Substitutions in a nanobody designed against a zinc-finger protein

The target was a transcription factor zinc-finger domain-containing protein, or possibly one domain of it. The site combined a helical face, a stretch of strands and loops, and a proline-rich tail. All structures and outcomes here came from model predictions, and none from experiment.

Target sequence: MAELVEDYFADGWRERPLACPCGWEGDSRGMAMELHDAVTDYACPTCGNLLLIVSHPDLAQVRQAAAAGNAEAAGQLAIIEEALARFPPAD

Starting nanobody: DVQLQASGGGSVQAGGSLRLSCVASQNVDNFFYTGWYRQVPGSQRERVALIVKKYIDYAGSVEGRFTISRDNAKNSIYLQMNNLKPEDSAVYYCRARDGNDYWGQGTQVTVSS

Residues are numbered sequentially along each chain, without an antibody numbering scheme. At the start, the binder's CDR1 lay against the target's helix at I79 and A83, and CDR2 reached from that helix across to target L35, D37 and H56. CDR3 formed salt bridges with target E82 and R86, while the framework met the tail around F87 to A90. Each step modified the running best, initially this design, and was compared with it. Substitutions always refer to the binder.

The first step combined V52D and R97K. V52 in CDR2 had packed against target Q76, I79 and I80, and R97 in CDR3 had formed a salt bridge with target E82. For predicted binding, the pair was strongly detrimental, and it was dropped. The model could not place the variant with confidence. Lysine kept the positive charge, so the likelier problem was the cost of burying an aspartate against two isoleucines.

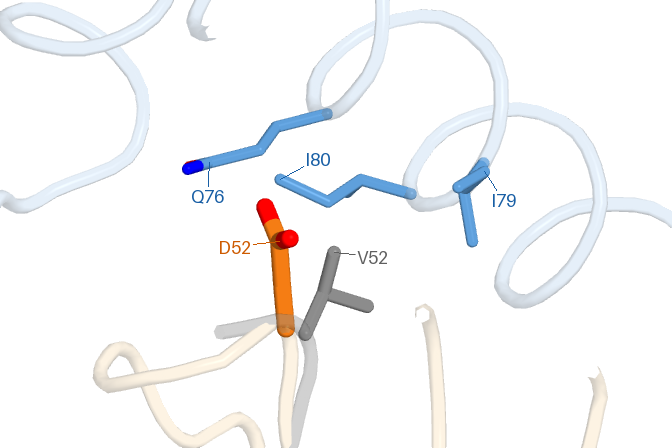
V52D overlaid on the earlier pose beside target Q76, I79 and I80, with the old side chain gray, the new one orange and target residues blue. The close-ups each come from a single predicted structure, whose polar contacts are dashed; the text follows the consensus of the predictions, so the two can differ.

Next came K53N and A59M, both in CDR2. K53 had rested on target Q76, and A59 on P89 and A90 in the tail. Evaluated together, they hurt predicted binding and were set aside. No reliable pose emerged. Methionine may have been too long for the space beside the tail, although the asparagine could also have contributed.

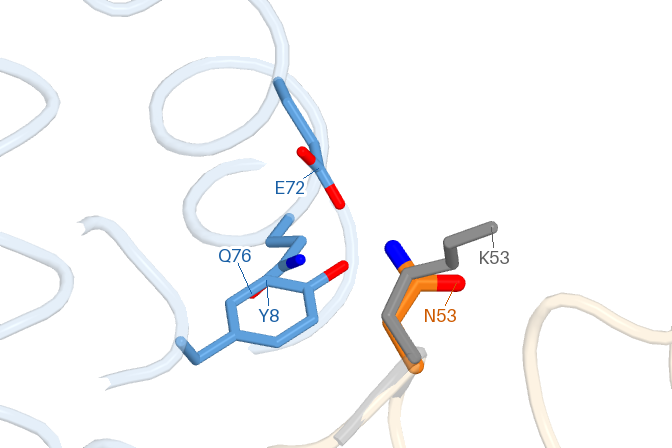
K53N with target Y8, E72 and Q76.

Y33N and D57N followed. Y33 in CDR1 had covered target I79 and A83, while D57 in CDR2 only grazed L84. With these substitutions, predicted affinity rose, and the variant became the running best. N33 retained the I79 contact, and N57 still only grazed L84, so the contacts did not explain the gain. Removing a negative charge may have suited this acid-rich target, but neither substitution was tested alone.

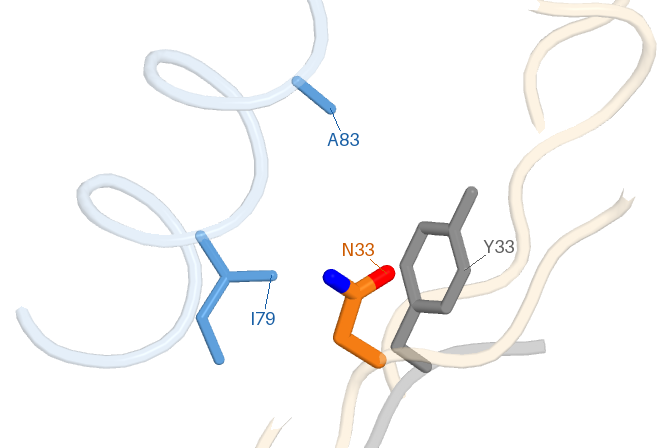
Y33N with target I79 and A83.

V52I was then paired with R95K. V52 still sat on target Q76, I79 and I80, and R95 in CDR3 bridged to E82 while lying near the like-charged R86. The modelled complex appeared far less stable than the running best, which stayed in place. Although both substitutions were conservative, the variant had no dependable pose. One reading is that position 52 fitted the helix too snugly to accept even an extra carbon.

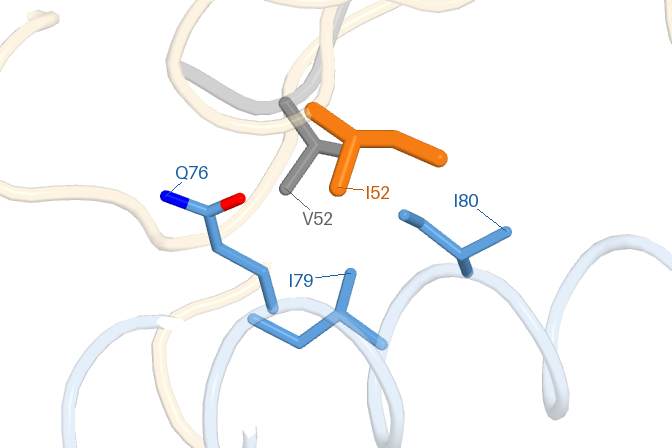
V52I overlaid on the earlier pose, with target Q76, I79 and I80.

The next step introduced N33L and Y55R. N33 had touched target I79, and Y55 in CDR2 had lain across D58, L59 and I80. In the prediction, the combination was highly detrimental to binding and was rejected. Its position on the target was uncertain. Arginine might in principle have paired with D58, but it probably replaced the ring poorly against leucine and isoleucine.

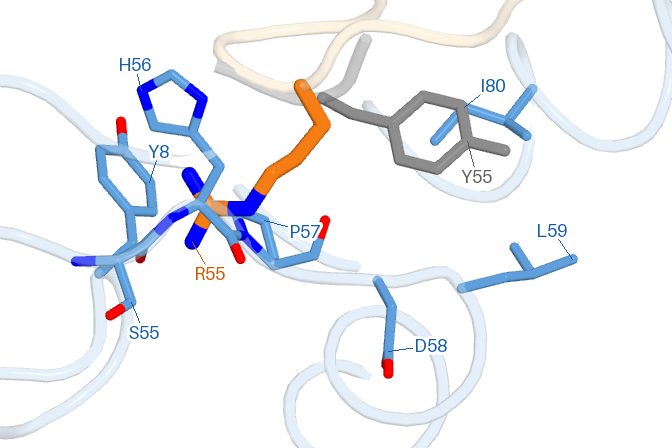
Y55R overlaid on the earlier pose, with target residues including D58, L59 and I80.

Y55S came with I56K. Beside the packing of Y55 on target D58, L59 and I80, I56 had only brushed L35, H36, D37 and H56. The pair badly hurt computed binding and was not kept. No convincing complex was found. Serine would have left the nonpolar patch largely uncovered, and lysine may have sat poorly near L35.

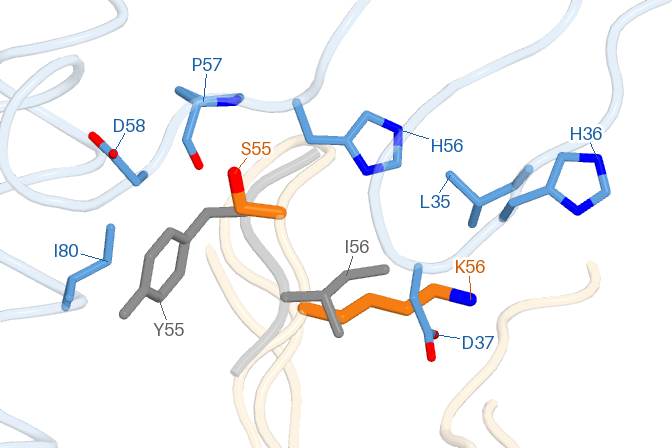
Y55S and I56K overlaid on the earlier pose, with target residues including L35, D37, D58 and I80.

N33V and A59Y altered the residues that touched target I79 and the P89–A90 end of the tail, respectively. Expected affinity fell sharply, and the running best was unchanged. The model settled on no trustworthy arrangement. As with methionine earlier, a large side chain at 59 may have crowded the tail, though the valine's share was unknown.

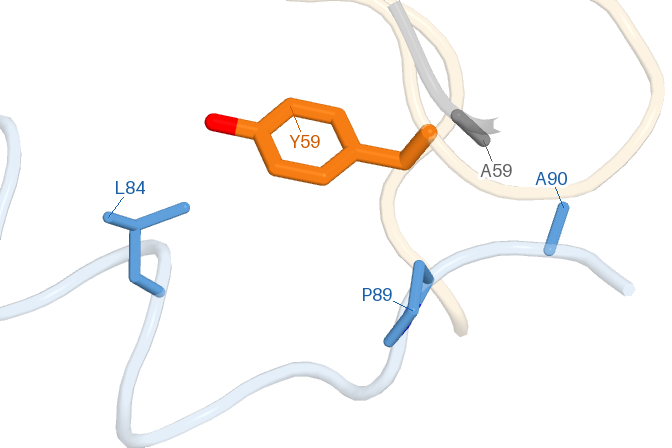
A59Y overlaid on the earlier pose, with target L84, P89 and A90.

K53S and Y55L were tried together. K53 now made only glancing contact with target Y8, E72 and Q76, while Y55 covered D58, L59 and I80. Carrying both, the predicted complex looked less stable, and the variant was discarded. S53 hydrogen bonded to target Y8 and Q76, and L55 kept the tyrosine's partners and added V62. Elsewhere, binder K54 gained target L35, while binder L50 lost A83. The added contacts did not account for the decline, though leucine may have matched the surface less well than a flat ring.

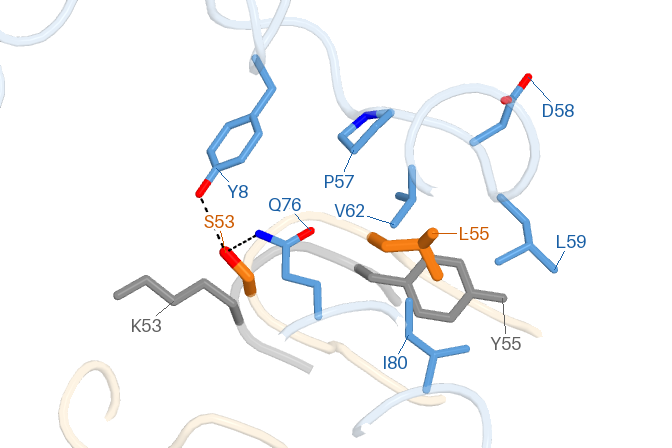
K53S and Y55L with target residues including Y8, L59, V62, Q76 and I80.

The same positions then received K53F and Y55E, replacing the lysine near target Y8, E72 and Q76 and the tyrosine on D58, L59 and I80. As far as modelled binding went, this was very detrimental, and neither was retained. The pose could not be established. Glutamate would have brought negative charge beside D58 and against nonpolar side chains, a plausible double penalty.

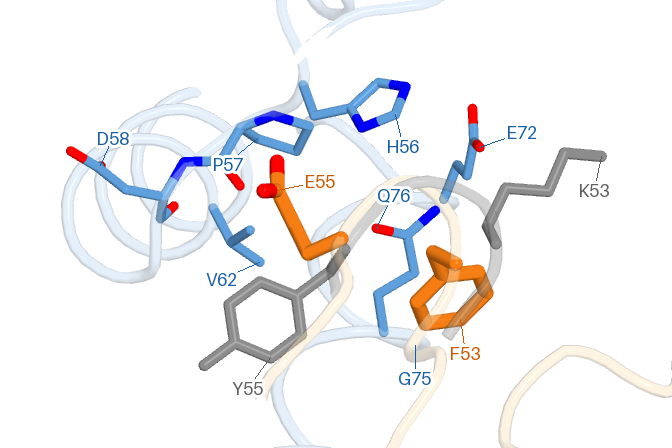
K53F and Y55E overlaid on the earlier pose, with target residues including D58, E72 and Q76.

In CDR1, F31I was combined with N33D. F31 had just skimmed target I79, on which N33 packed. Together they greatly hurt predicted binding and were left behind. I31 made no consistent contact, and D33 lay on target Q76, close to the negatively charged E72. Binder R47 lost its hydrogen bond to the backbone of target F87, and binder L50 lost A83. Charge repulsion and a shift along the helix may both have contributed.

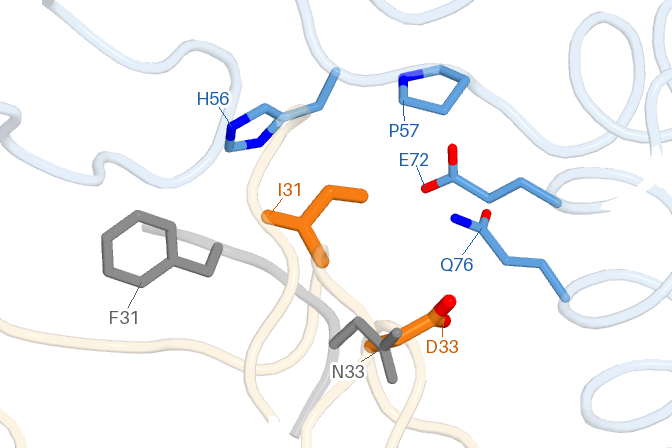
F31I and N33D with target H56, P57, E72 and Q76, the old binder overlaid on the new pose.

I51L and V52G changed neighbours in CDR2. I51 had lightly touched target L35, and V52 had packed on Q76, I79 and I80. Computed affinity dropped steeply, so the running best stood. There was no credible pose to inspect. Glycine would have removed the packing and loosened the loop. Charged, larger and smaller replacements for V52 had now all fared badly, suggesting a close fit, although each had a companion substitution.

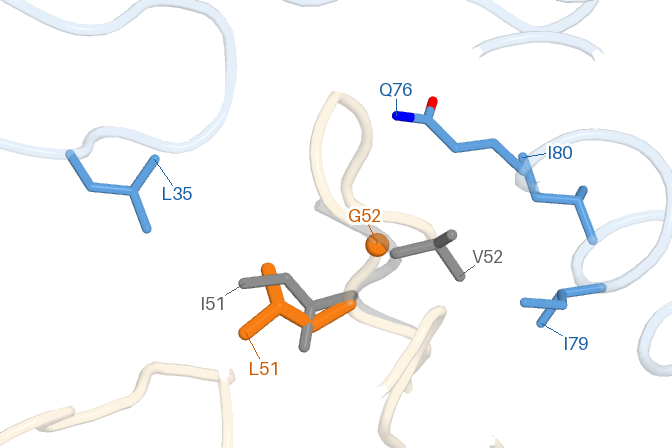
I51L and V52G overlaid on the earlier pose, with target L35, Q76, I79 and I80.

A59F and R95D came next. A59 had rested on target P89 and A90, and R95 had paired with E82 near R86. The complex was predicted to be much less stable, and the pair was abandoned. Its geometry remained unresolved. Phenylalanine again put bulk beside the tail, and aspartate at 95 could have repelled E82.

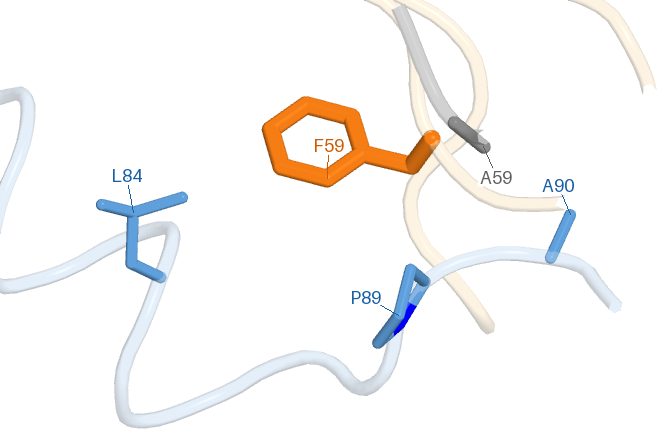
A59F overlaid on the earlier pose, with target L84, P89 and A90.

Y55L returned, this time with Y58V. Y55 had covered target D58, L59 and I80, and Y58 had packed on and hydrogen bonded to target D37. The substitutions were markedly detrimental to predicted binding and were not adopted. The model gave no secure placement. Since L55 had allowed a pose alongside S53, suspicion fell on valine, which could not supply the hydrogen bond to D37.

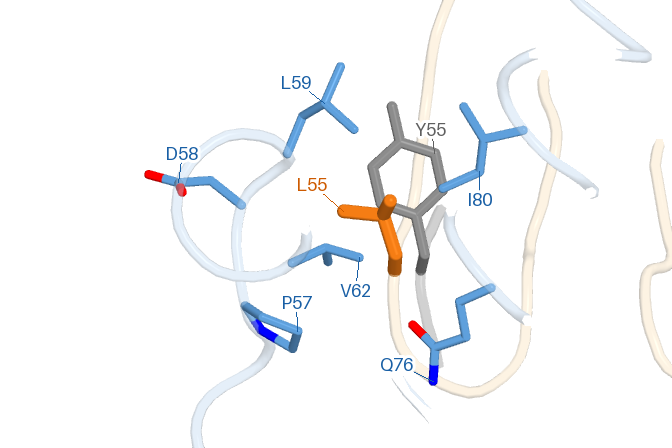
Y55L with target residues including D58, L59, V62 and I80.

K54Q was paired with R97Y. K54 in CDR2 had packed on target Y8 and H56, with a backbone hydrogen bond to H56. R97 had bridged to E82 while lying close to the positive R86. The pair greatly helped predicted binding and was carried forward as the running best. Q54 kept the lysine's contacts, packed on target T40, and hydrogen bonded to T40 and Y42. Y97 only brushed E82 and R86. Binder I56 also packed on target L35, and binder N72 made a backbone hydrogen bond with target M33. A neutral amide, able to donate and accept hydrogen bonds, probably suited the two hydroxyls, while tyrosine may have relieved repulsion from R86. The credit could not be divided.

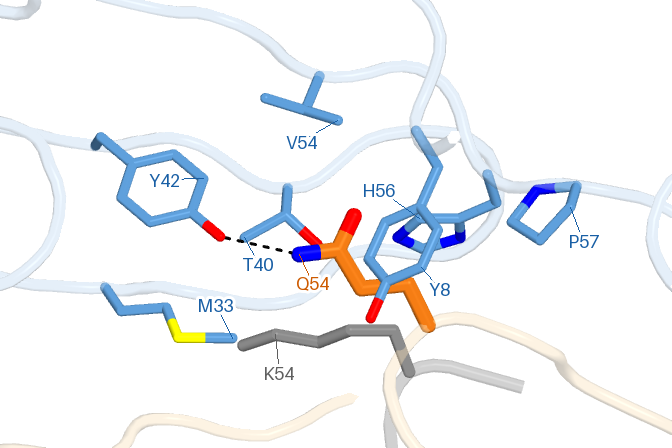
K54Q with target residues including Y8, T40, Y42 and H56.

I51M and Y97W were made on this design, in which I51 packed on target L35 and Y97 lay at the edge of E82 and R86. Modelled affinity fell a long way, and both were rejected. M51 scarcely reached L35, while W97 packed on I79. Binder R47 gained a hydrogen bond to the backbone of target A83, but binder Q54, I56 and N57 lost their packing on T40, D37 and L84, respectively. Either substitution may have nudged CDR2 out of its fit.

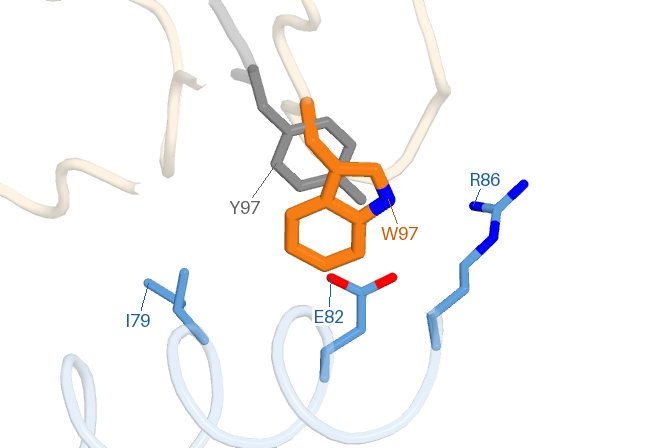
Y97W with target I79, E82 and R86.

Y55R was then combined with I56W. Y55 had spanned target P57, D58, L59 and I80, and I56 had packed on L35 and D37. The computed complex appeared far less stable, leaving the running best as it was. No firm pose was obtained. Arginine again removed the ring from a largely nonpolar patch, and tryptophan may have been too bulky next to it.

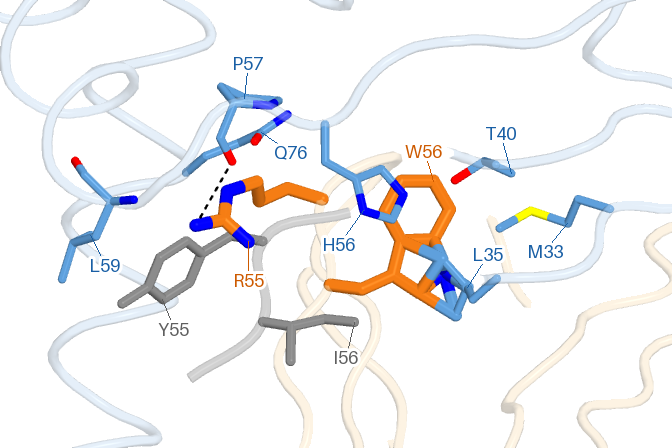
Y55R and I56W overlaid on the earlier pose, with target residues including L35, H56, P57 and L59.

F32L and R95G followed. F32 in CDR1 had packed on target I79. R95, no longer bridging to E82, had rested on F87 near R86. For predicted binding the pair was beneficial, and it became the running best. L32 kept the I79 contact, and G95 made no lasting contact. Binder N33 gained target A83, and binder E46 gained P89 and a hydrogen bond to the A90 backbone, while binder Q44 and R47 gave up contacts with P88 and P89. Removing an uncompensated positive charge near R86 may have helped, though the leucine's effect was not separated.

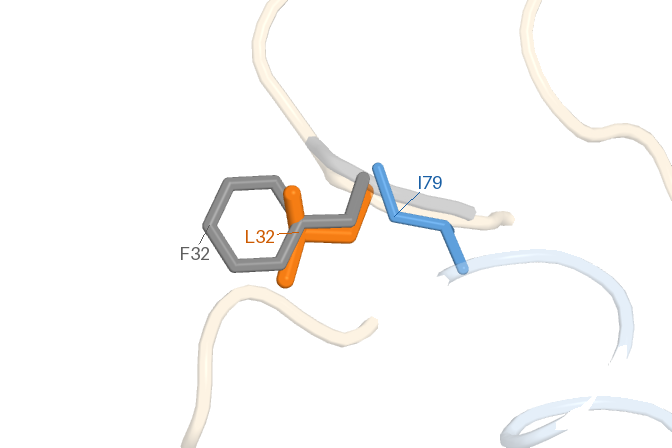
F32L with target I79.

N33L was tried with Q54S. N33 had touched target A83, and Q54 had packed on Y8, T40 and H56 and hydrogen bonded to T40 and Y42. The combination hurt predicted binding and was not kept. L33 reached both I79 and A83, and the framework traded several contacts around the tail. S54 stayed on Y8 and H56, with a backbone hydrogen bond to H56, but lost T40 and Y42. Serine was probably too short to reach those hydroxyls, although leucine may have shared the blame.

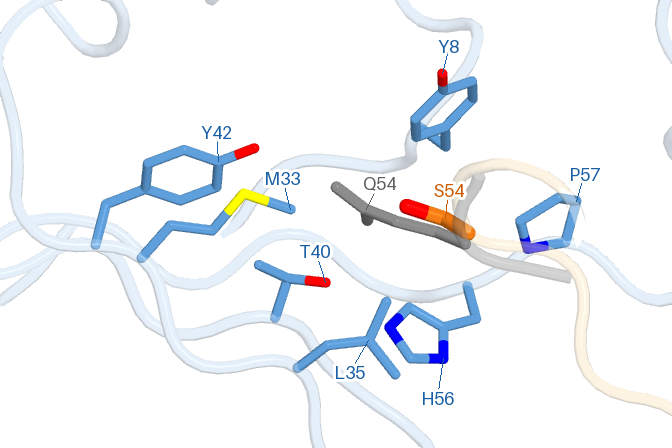
Q54S with target residues including Y8, T40, Y42 and H56.

The best design overall carried F32L, Y33N, K54Q, D57N, R95G and R97Y. It was predicted to bind far better than the start, with a confidently modelled interface.

Final nanobody: DVQLQASGGGSVQAGGSLRLSCVASQNVDNFLNTGWYRQVPGSQRERVALIVKQYINYAGSVEGRFTISRDNAKNSIYLQMNNLKPEDSAVYYCGAYDGNDYWGQGTQVTVSS

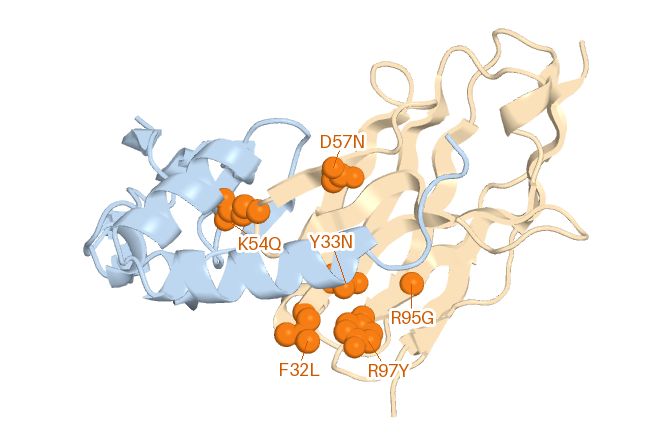
The final complex, with the target pale blue, the binder pale orange and side chains that differ from the start as orange spheres.

The predictions favored a binder centred on CDR2, with the caveat that every substitution was tested in a pair. They favored compact, nonpolar V52 on target I79 and I80, aromatic Y55 on L59 and I80, and neutral, polar Q54 reaching T40 and Y42. Binder I51 covered target L35, and Y58 hydrogen bonded to D37. In CDR1, L32 and uncharged N33 met the helix at I79 and A83.

Around target E82 and R86, the preferred design had glycine at 95, Y97 hydrogen bonding to E82, and D101 forming a salt bridge with R86. The framework, never varied, held target F87 with Y37, R47 and W103, bonded to the target backbone through E46 and R47, and met M33 and L35 through N72 and R70. The predictions argued against replacing V52 or Y55, adding bulk at 59 beside the tail, placing acidic residues near target D58, E72 or E82, and leaving unpaired positive charge beside R86.